Biochemist: The target is the C-terminal domain, or subunit, of a methylmalonyl-CoA mutase from Bacillota. The site is largely loops, where aliphatic side chains mingle with threonines and glycines, with charged residues close by. How does a binder cover the greasy parts without stranding the polar ones?

The target sequence is MRKIRVLVAKVGCDIHERGALTMLTVFRDAGMETIYTGRFQTEEGVVNAAITENVDVVCVSDLTGSLVIICRKIVDGLKKQGSDDIYVVCGGIITDQDRIELKEMGVAGAFGTGYPPEETVGFIQELVKDRLK

The starting minibinder, of 92 residues, is GKYFIREDKNRIQLIREDKVIFSLIKDNGNAYLSVDGEPMELSEKEYEKLKKELKKIRNNLAPIFEEGYKEISEEQFEKLSKEFKKAVKKVL

Computed backbone of the complex, before any changes:
Amino acid sequence: MRKIRVLVAKVGCDIHERGALTMLTVFRDAGMETIYTGRFQTEEGVVNAAITENVDVVCVSDLTGSLVIICRKIVDGLKKQGSDDIYVVCGGIITDQDRIELKEMGVAGAFGTGYPPEETVGFIQELVKDRLK
Amino acid sequence: GKYFIREDKNRIQLIREDKVIFSLIKDNGNAYLSVDGEPMELSEKEYEKLKKELKKIRNNLAPIFEEGYKEISEEQFEKLSKEFKKAVKKVL
Repeated sequence: MRKIRVLVAKVGCDIHERGALTMLTVFRDAGMETIYTGRFQTEEGVVNAAITENVDVVCVSDLTGSLVIICRKIVDGLKKQGSDDIYVVCGGIITDQDRIELKEMGVAGAFGTGYPPEETVGFIQELVKDRLK
Repeated sequence: GKYFIREDKNRIQLIREDKVIFSLIKDNGNAYLSVDGEPMELSEKEYEKLKKELKKIRNNLAPIFEEGYKEISEEQFEKLSKEFKKAVKKVL
């Protein structure tokens, strides 16, 4: 089976990379191919990178409380480019209201602060399992 | 550009275009403040004290408000941003 390809992204003003870097390590140790965009990306830049790199999943990391705004733009951008088969997941500060909105827009998974990173791996593996043949 | 305040039971945010420049959020008993992209965790006491101060400021500068997103003028946004930052220094 081919490796899962995951793009990890930080968008906007968020300067704190710790969560994203932790997820990169966890995903890599689980045998995934990881791409990290670095900080201060735009949503358009993330969409373009995801398509260019032919990723299975975009994982958005944010601690500024911006996940709904960021994810809506990424989901909409992927759909506009005909690439809505790329899954979007996100992690960071997520309220109960955010979870409702994220699910409605088509975000496949939302992981609040303190969610075990290893369980995120299992979620992604299950999400894309039928693609890996 | 466009300027917004977003407020609900556990959140007060100032948004310029598509960027959150100020955020106070409580989620699952954890409280977070973000100012210009620099988040920090707050105690419950700090959160409640800051929330009270921010609501006073919002009531003074945007007195008719319903939960959700509200578009505000650039002038209101700049005043709210300035006063919110002062409140942070006062409380913390």

Structural biologist: Every structure and effect on binding here comes from a computed prediction, with nothing measured. The starting design has no reliably placed complex. Each variant is compared with the reference, the best design so far.

Biochemist: What do the binder mutations R11K and G37M do?

Structural biologist: The pair is computed to be unfavorable. It swaps cations on strand 2 and replaces a loop glycine, but neither design docks convincingly, so contacts offer no explanation.

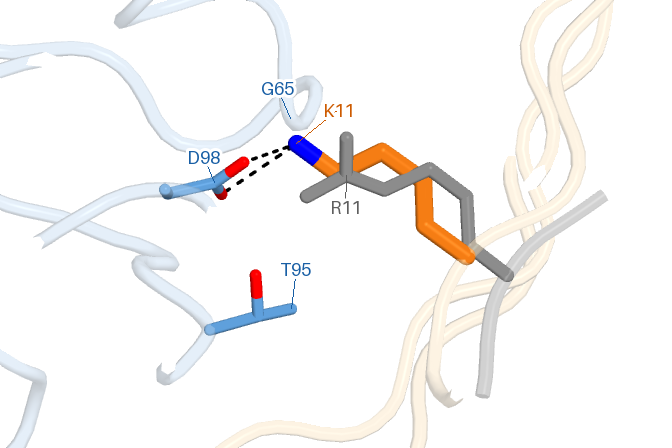
R11K near target G65, T95 and D98, with the old side chain gray, the new one orange and target residues blue. Here and below, any dashes link polar atoms that lie close in one sampled model; the description keeps to bonds found in a majority of the models.

Biochemist: And R6K with V20I?

Structural biologist: They are expected to hurt. Both are conservative changes, on strands 1 and 3, and there is still no trustworthy interface to interpret.

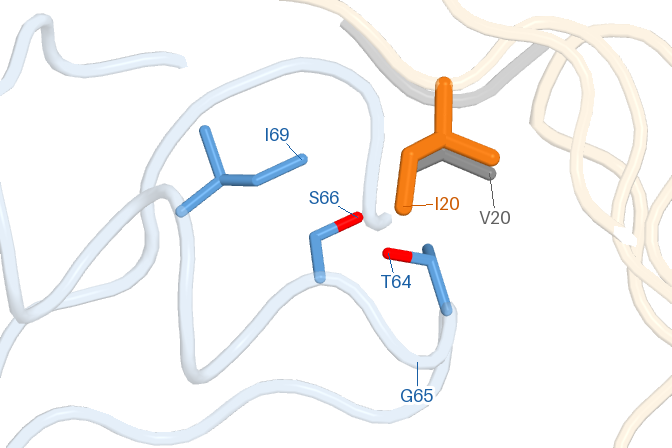
V20I with target T64, G65, S66 and I69.

Biochemist: What about I15V and Y32M?

Structural biologist: This variant is predicted to be helpful and becomes the reference. A defined pose emerges, with M32 on strand 4 resting against target L63 and I93, while V15 on strand 2 makes no consistent contact. Flexible, nonpolar methionine plausibly suits that aliphatic pair better than tyrosine, though the two mutations can't be separated.

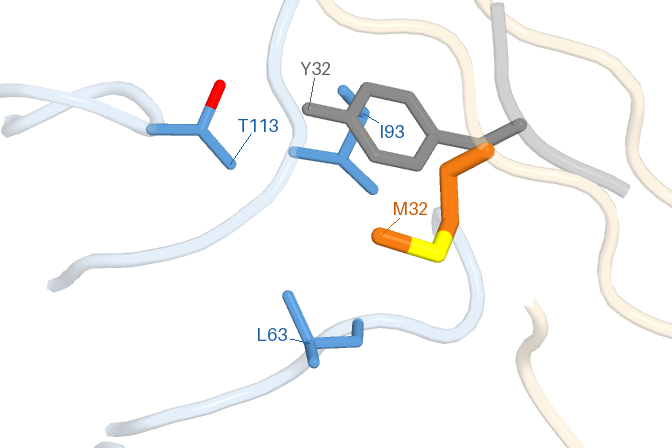
Y32M with target L63, I93 and T113.

Biochemist: How does R11K fare alongside N30S?

Structural biologist: The combination is computed to be favorable, and both carry forward. K11 keeps arginine's salt bridge to target D98 but gives up T95, which binder D8 now touches and hydrogen-bonds. In a loop, S30 retains asparagine's contacts with target T113 and adds a backbone hydrogen bond. These gains may outweigh binder D27 losing target I94 and its salt bridge to R99.

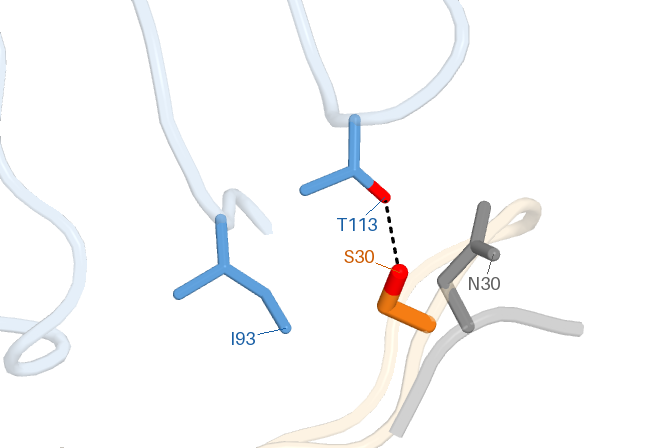
N30S with target I93 and T113.

Biochemist: Suppose we take Q13S and I25R.

Structural biologist: They are predicted to be very harmful, and the pose becomes uncertain. In the reference, Q13 on strand 2 hydrogen-bonds to the backbone of target G65, and I25 on strand 3 covers G65, I93 and T95. Serine may be too short for that bond, and arginine would bring charge into a close-packed patch.

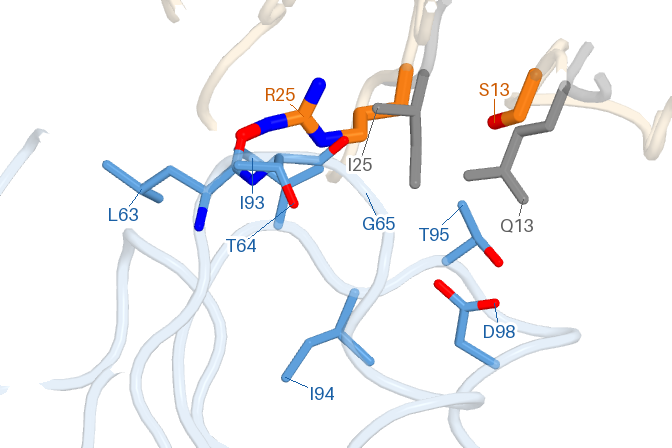
I25R and Q13S with target G65, I93, T95 and their neighbors.

Biochemist: And K11R with I25V?

Structural biologist: Expect them to hurt badly. Valine, one carbon shorter, holds target I93 but loses G65 and T95. R11 keeps the D98 salt bridge and reclaims T95, while binder D8 lets go of T95 and Q97. Thinner packing, competition for T95, or both could be responsible.

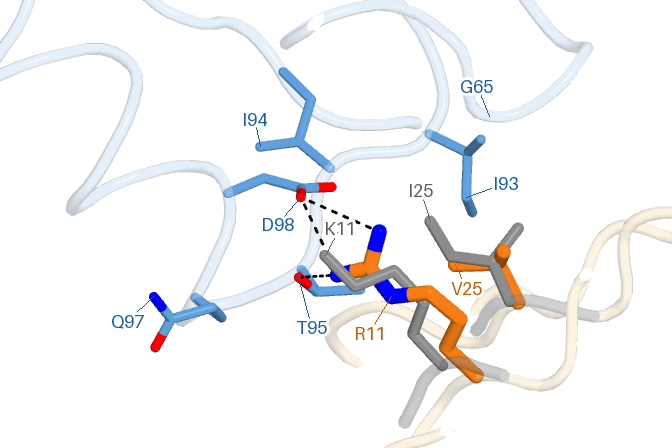
I25V and K11R with target G65, I93, T95 and D98.

Biochemist: What happens with D8E and S30N?

Structural biologist: They are predicted to be harmless but no improvement, so the reference stands. On strand 1, E8 keeps the hydrogen bond to target T95 but loses the packing there, and lies near E101 as well as D98, both like charges. N30 lacks serine's backbone bond, while binder D27 regains target I94 and R99. The gains and losses seem to cancel.

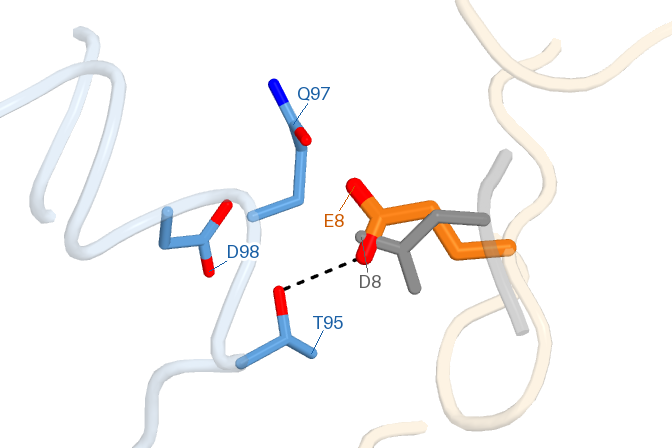
D8E with target T95, Q97 and D98.

Biochemist: How about R6K and P39K?

Structural biologist: That pair is computed to be strongly unfavorable. Position 6 shifts its salt bridge from target D98 to E101. On strand 5, proline lies against target H16, L63 and T64, and lysine loses T64. Binder M32 also slips off target I93, so the nonpolar packing may be loosening, despite a few new contacts elsewhere.

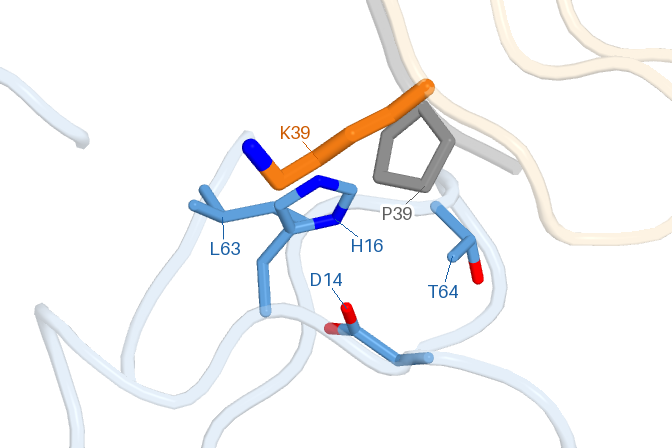
P39K with target D14, H16, L63 and T64.

Biochemist: What of S23Q with I25F?

Structural biologist: They are expected to hurt greatly, and no dependable pose remains. Both enlarge side chains on strand 3, where S23 only grazes target T64 and G65 and I25 already meets the target closely. Crowding is a reasonable guess.

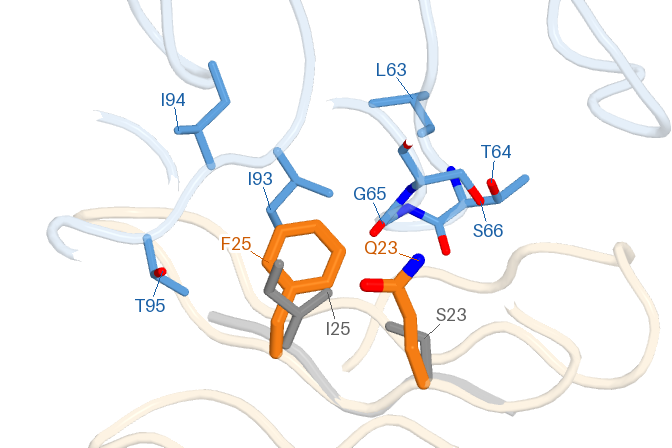
I25F and S23Q, overlaid on the earlier design's pose, with target T64, G65, I93 and T95.

Biochemist: And two glutamates, K26E and P39E?

Structural biologist: The variant is predicted to be severely harmful, with no clear docking. K26 on strand 3 only brushes target I93 and T95, but P39 supplies real packing. Losing that ring may matter, as may adding negative charge near a site that already carries acids.

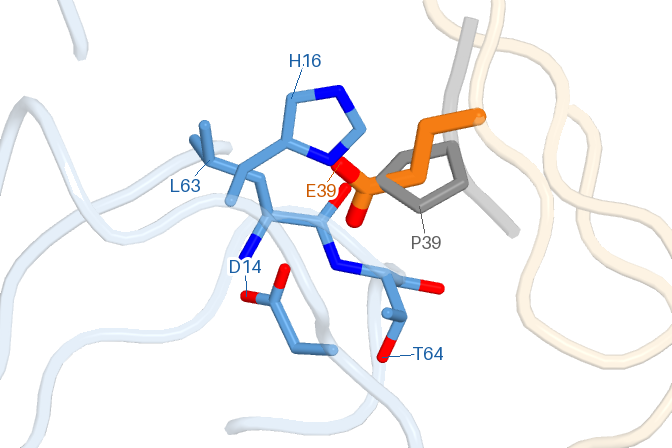
P39E with target D14, H16, L63 and T64.

Biochemist: What do R6F and K26L do?

Structural biologist: They are computed to be highly unfavorable, leaving the placement unresolved. Phenylalanine cannot keep R6's salt bridge to target D98, and leucine goes where lysine has little contact. Both remove positive charge, which may contribute.

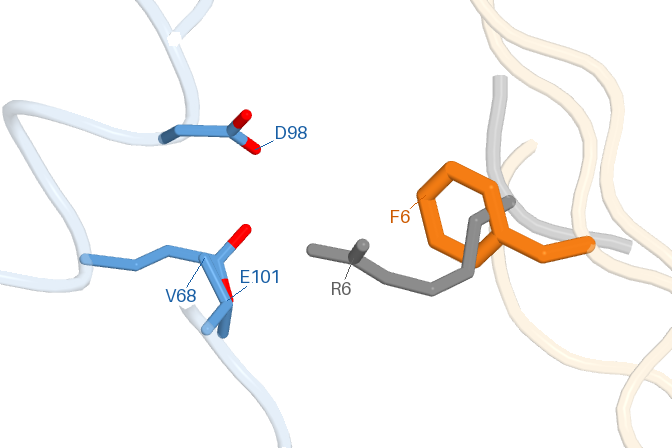
R6F with target V68, D98 and E101.

Biochemist: Then I25Q with D27L?

Structural biologist: A large harmful effect is predicted, and the pose is no longer credible. The loop residue D27 lies against target I93 and T113 and hydrogen-bonds to both the side chain and backbone of T113. Leucine's side chain can form neither bond, while glutamine puts a polar amide where isoleucine packs.

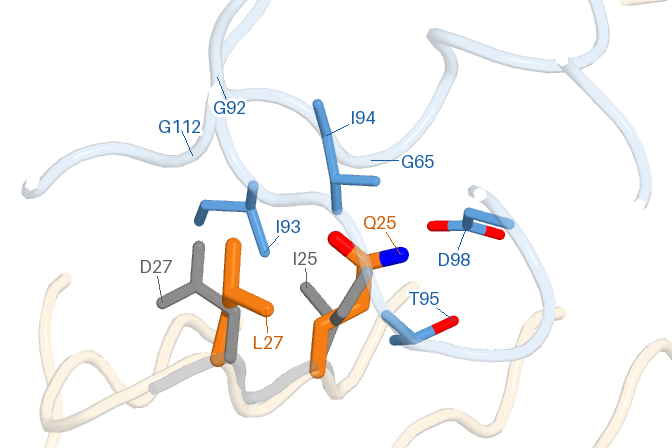
D27L and I25Q with target G65, I93, T95 and surrounding residues.

Biochemist: How do D36E and P39S compare?

Structural biologist: They are computed to be neutral and are not kept. Either acid at loop position 36 just skims target C13. S39 trades proline's packing for a hydrogen bond to the backbone of target L63. That may be the compensation that lysine and glutamate lack.

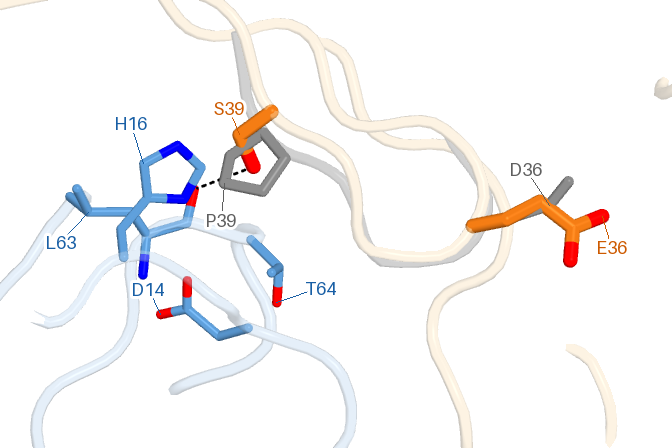
P39S and D36E with target D14, H16, L63 and T64.

Biochemist: What about A31S and M32A?

Structural biologist: These strand 4 mutations are expected to hurt. Position 31 loses its faint touch on target I93, and A32 scarcely reaches L63 and I93. Binder P39 loses target L63 too. Shortening methionine probably leaves that greasy pair poorly covered.

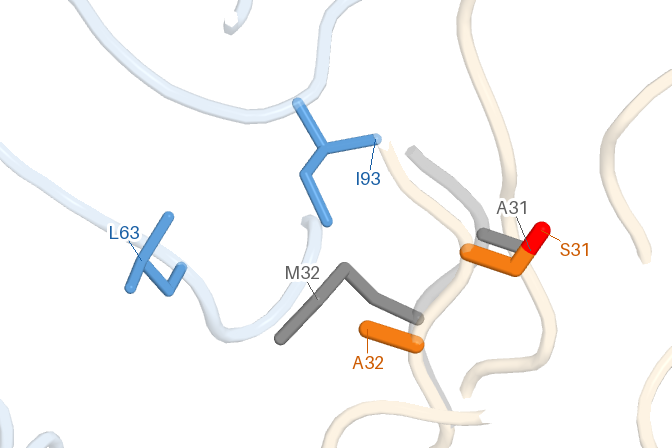
M32A and A31S with target L63 and I93.

Biochemist: And S23L with M32I?

Structural biologist: The result is computed to be very unfavorable, without a settled pose. Isoleucine is nonpolar, but it branches early and may not reach across target L63 and I93 as methionine does. Leucine could equally be crowding target T64 and G65.

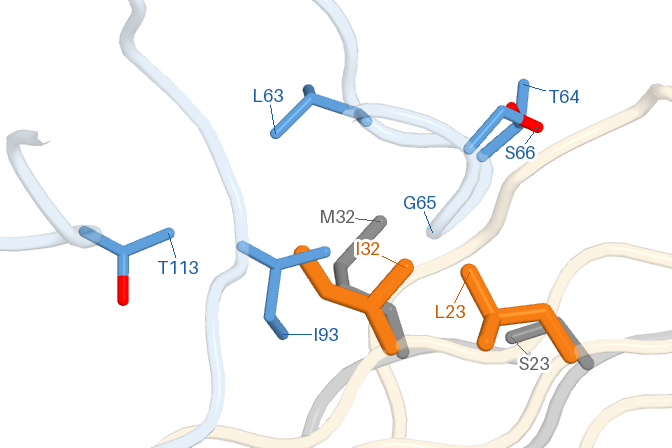
M32I and S23L, overlaid on the earlier design's pose, with target L63, T64, G65 and I93.

Biochemist: What comes of A31L and S34G?

Structural biologist: They are predicted to be very harmful, and the docking turns unreliable. Glycine removes the side chain that sits against target T64 and may loosen strand 4. Leucine adds bulk where alanine hardly meets target I93. Either could be the cause.

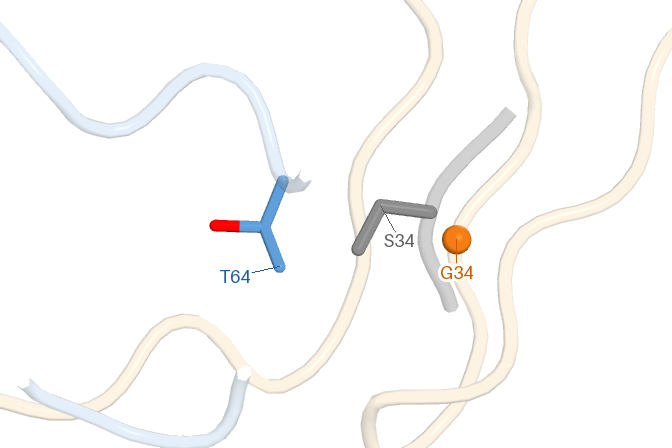
S34G with target T64.

Biochemist: How about F4Q and N10W?

Structural biologist: They are expected to help, and this variant becomes the reference. In a loop, W10 lays its broad ring against target T95, which asparagine only grazes. Position 4 on strand 1 has no stable target contact either way. Binder K11 now also packs against T95, and binder Y69 hydrogen-bonds to target E101. Binder R6 trades its D98 salt bridge for packing on target I69, and binder D18 loses its bridge to target K73. Tryptophan is the likelier contributor, but it isn't tested alone.

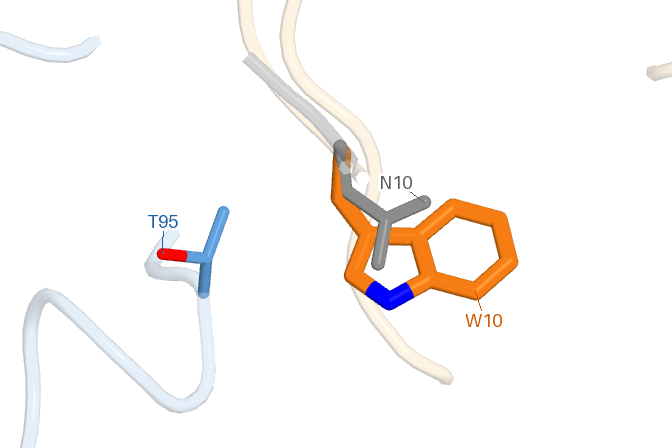
N10W with target T95.

Biochemist: And A31S with M32G?

Structural biologist: That is computed to be strongly unfavorable, with no convincing pose. Glycine leaves no side chain to cover target L63 and I93 and may destabilize the strand, though A31S could share the blame.

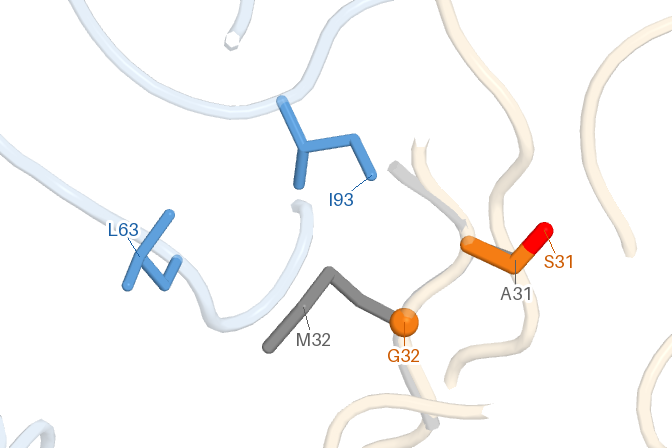
M32G and A31S, overlaid on the earlier design's pose, with target L63 and I93.

Biochemist: Which design comes out best overall?

Structural biologist: The one carrying F4Q, N10W, R11K, I15V, N30S and Y32M. Its interface is confidently modelled, and its predicted binding is far better than the start's.

Its sequence is GKYQIREDKWKIQLVREDKVIFSLIKDNGSAMLSVDGEPMELSEKEYEKLKKELKKIRNNLAPIFEEGYKEISEEQFEKLSKEFKKAVKKVL

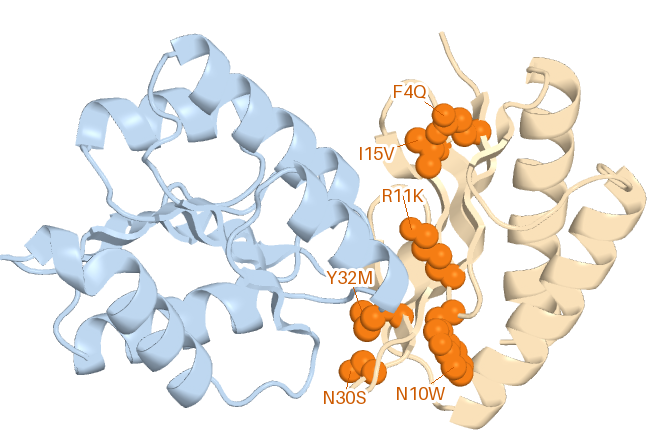
The whole final complex, with the target pale blue, the binder pale orange and side chains that differ from the start as orange spheres.

Biochemist: So what does this target want from a binder?

Structural biologist: The predictions favor a nonpolar center edged with hydrogen bonds, although paired mutations make each assignment an inference. In the center, binder I25 covers target G65, I93 and T95, and a long, flexible M32 spans L63 and I93. Binder S34 packs on target T64, as does P39, where a hydrogen-bonding serine also seems tolerated.

Around the edge, they favor small polar side chains, D27 and S30, at target T113, and Q13's reach to the target G65 backbone. Target T95 takes a hydrogen bond from binder D8 and packing from W10, with K11 pairing with the target's D98 nearby.

They disfavor variants that resize I25 or make it polar, shorten or branch M32, enlarge S23, put charge at position 39, or strip away the hydrogen bonds of Q13 and D27.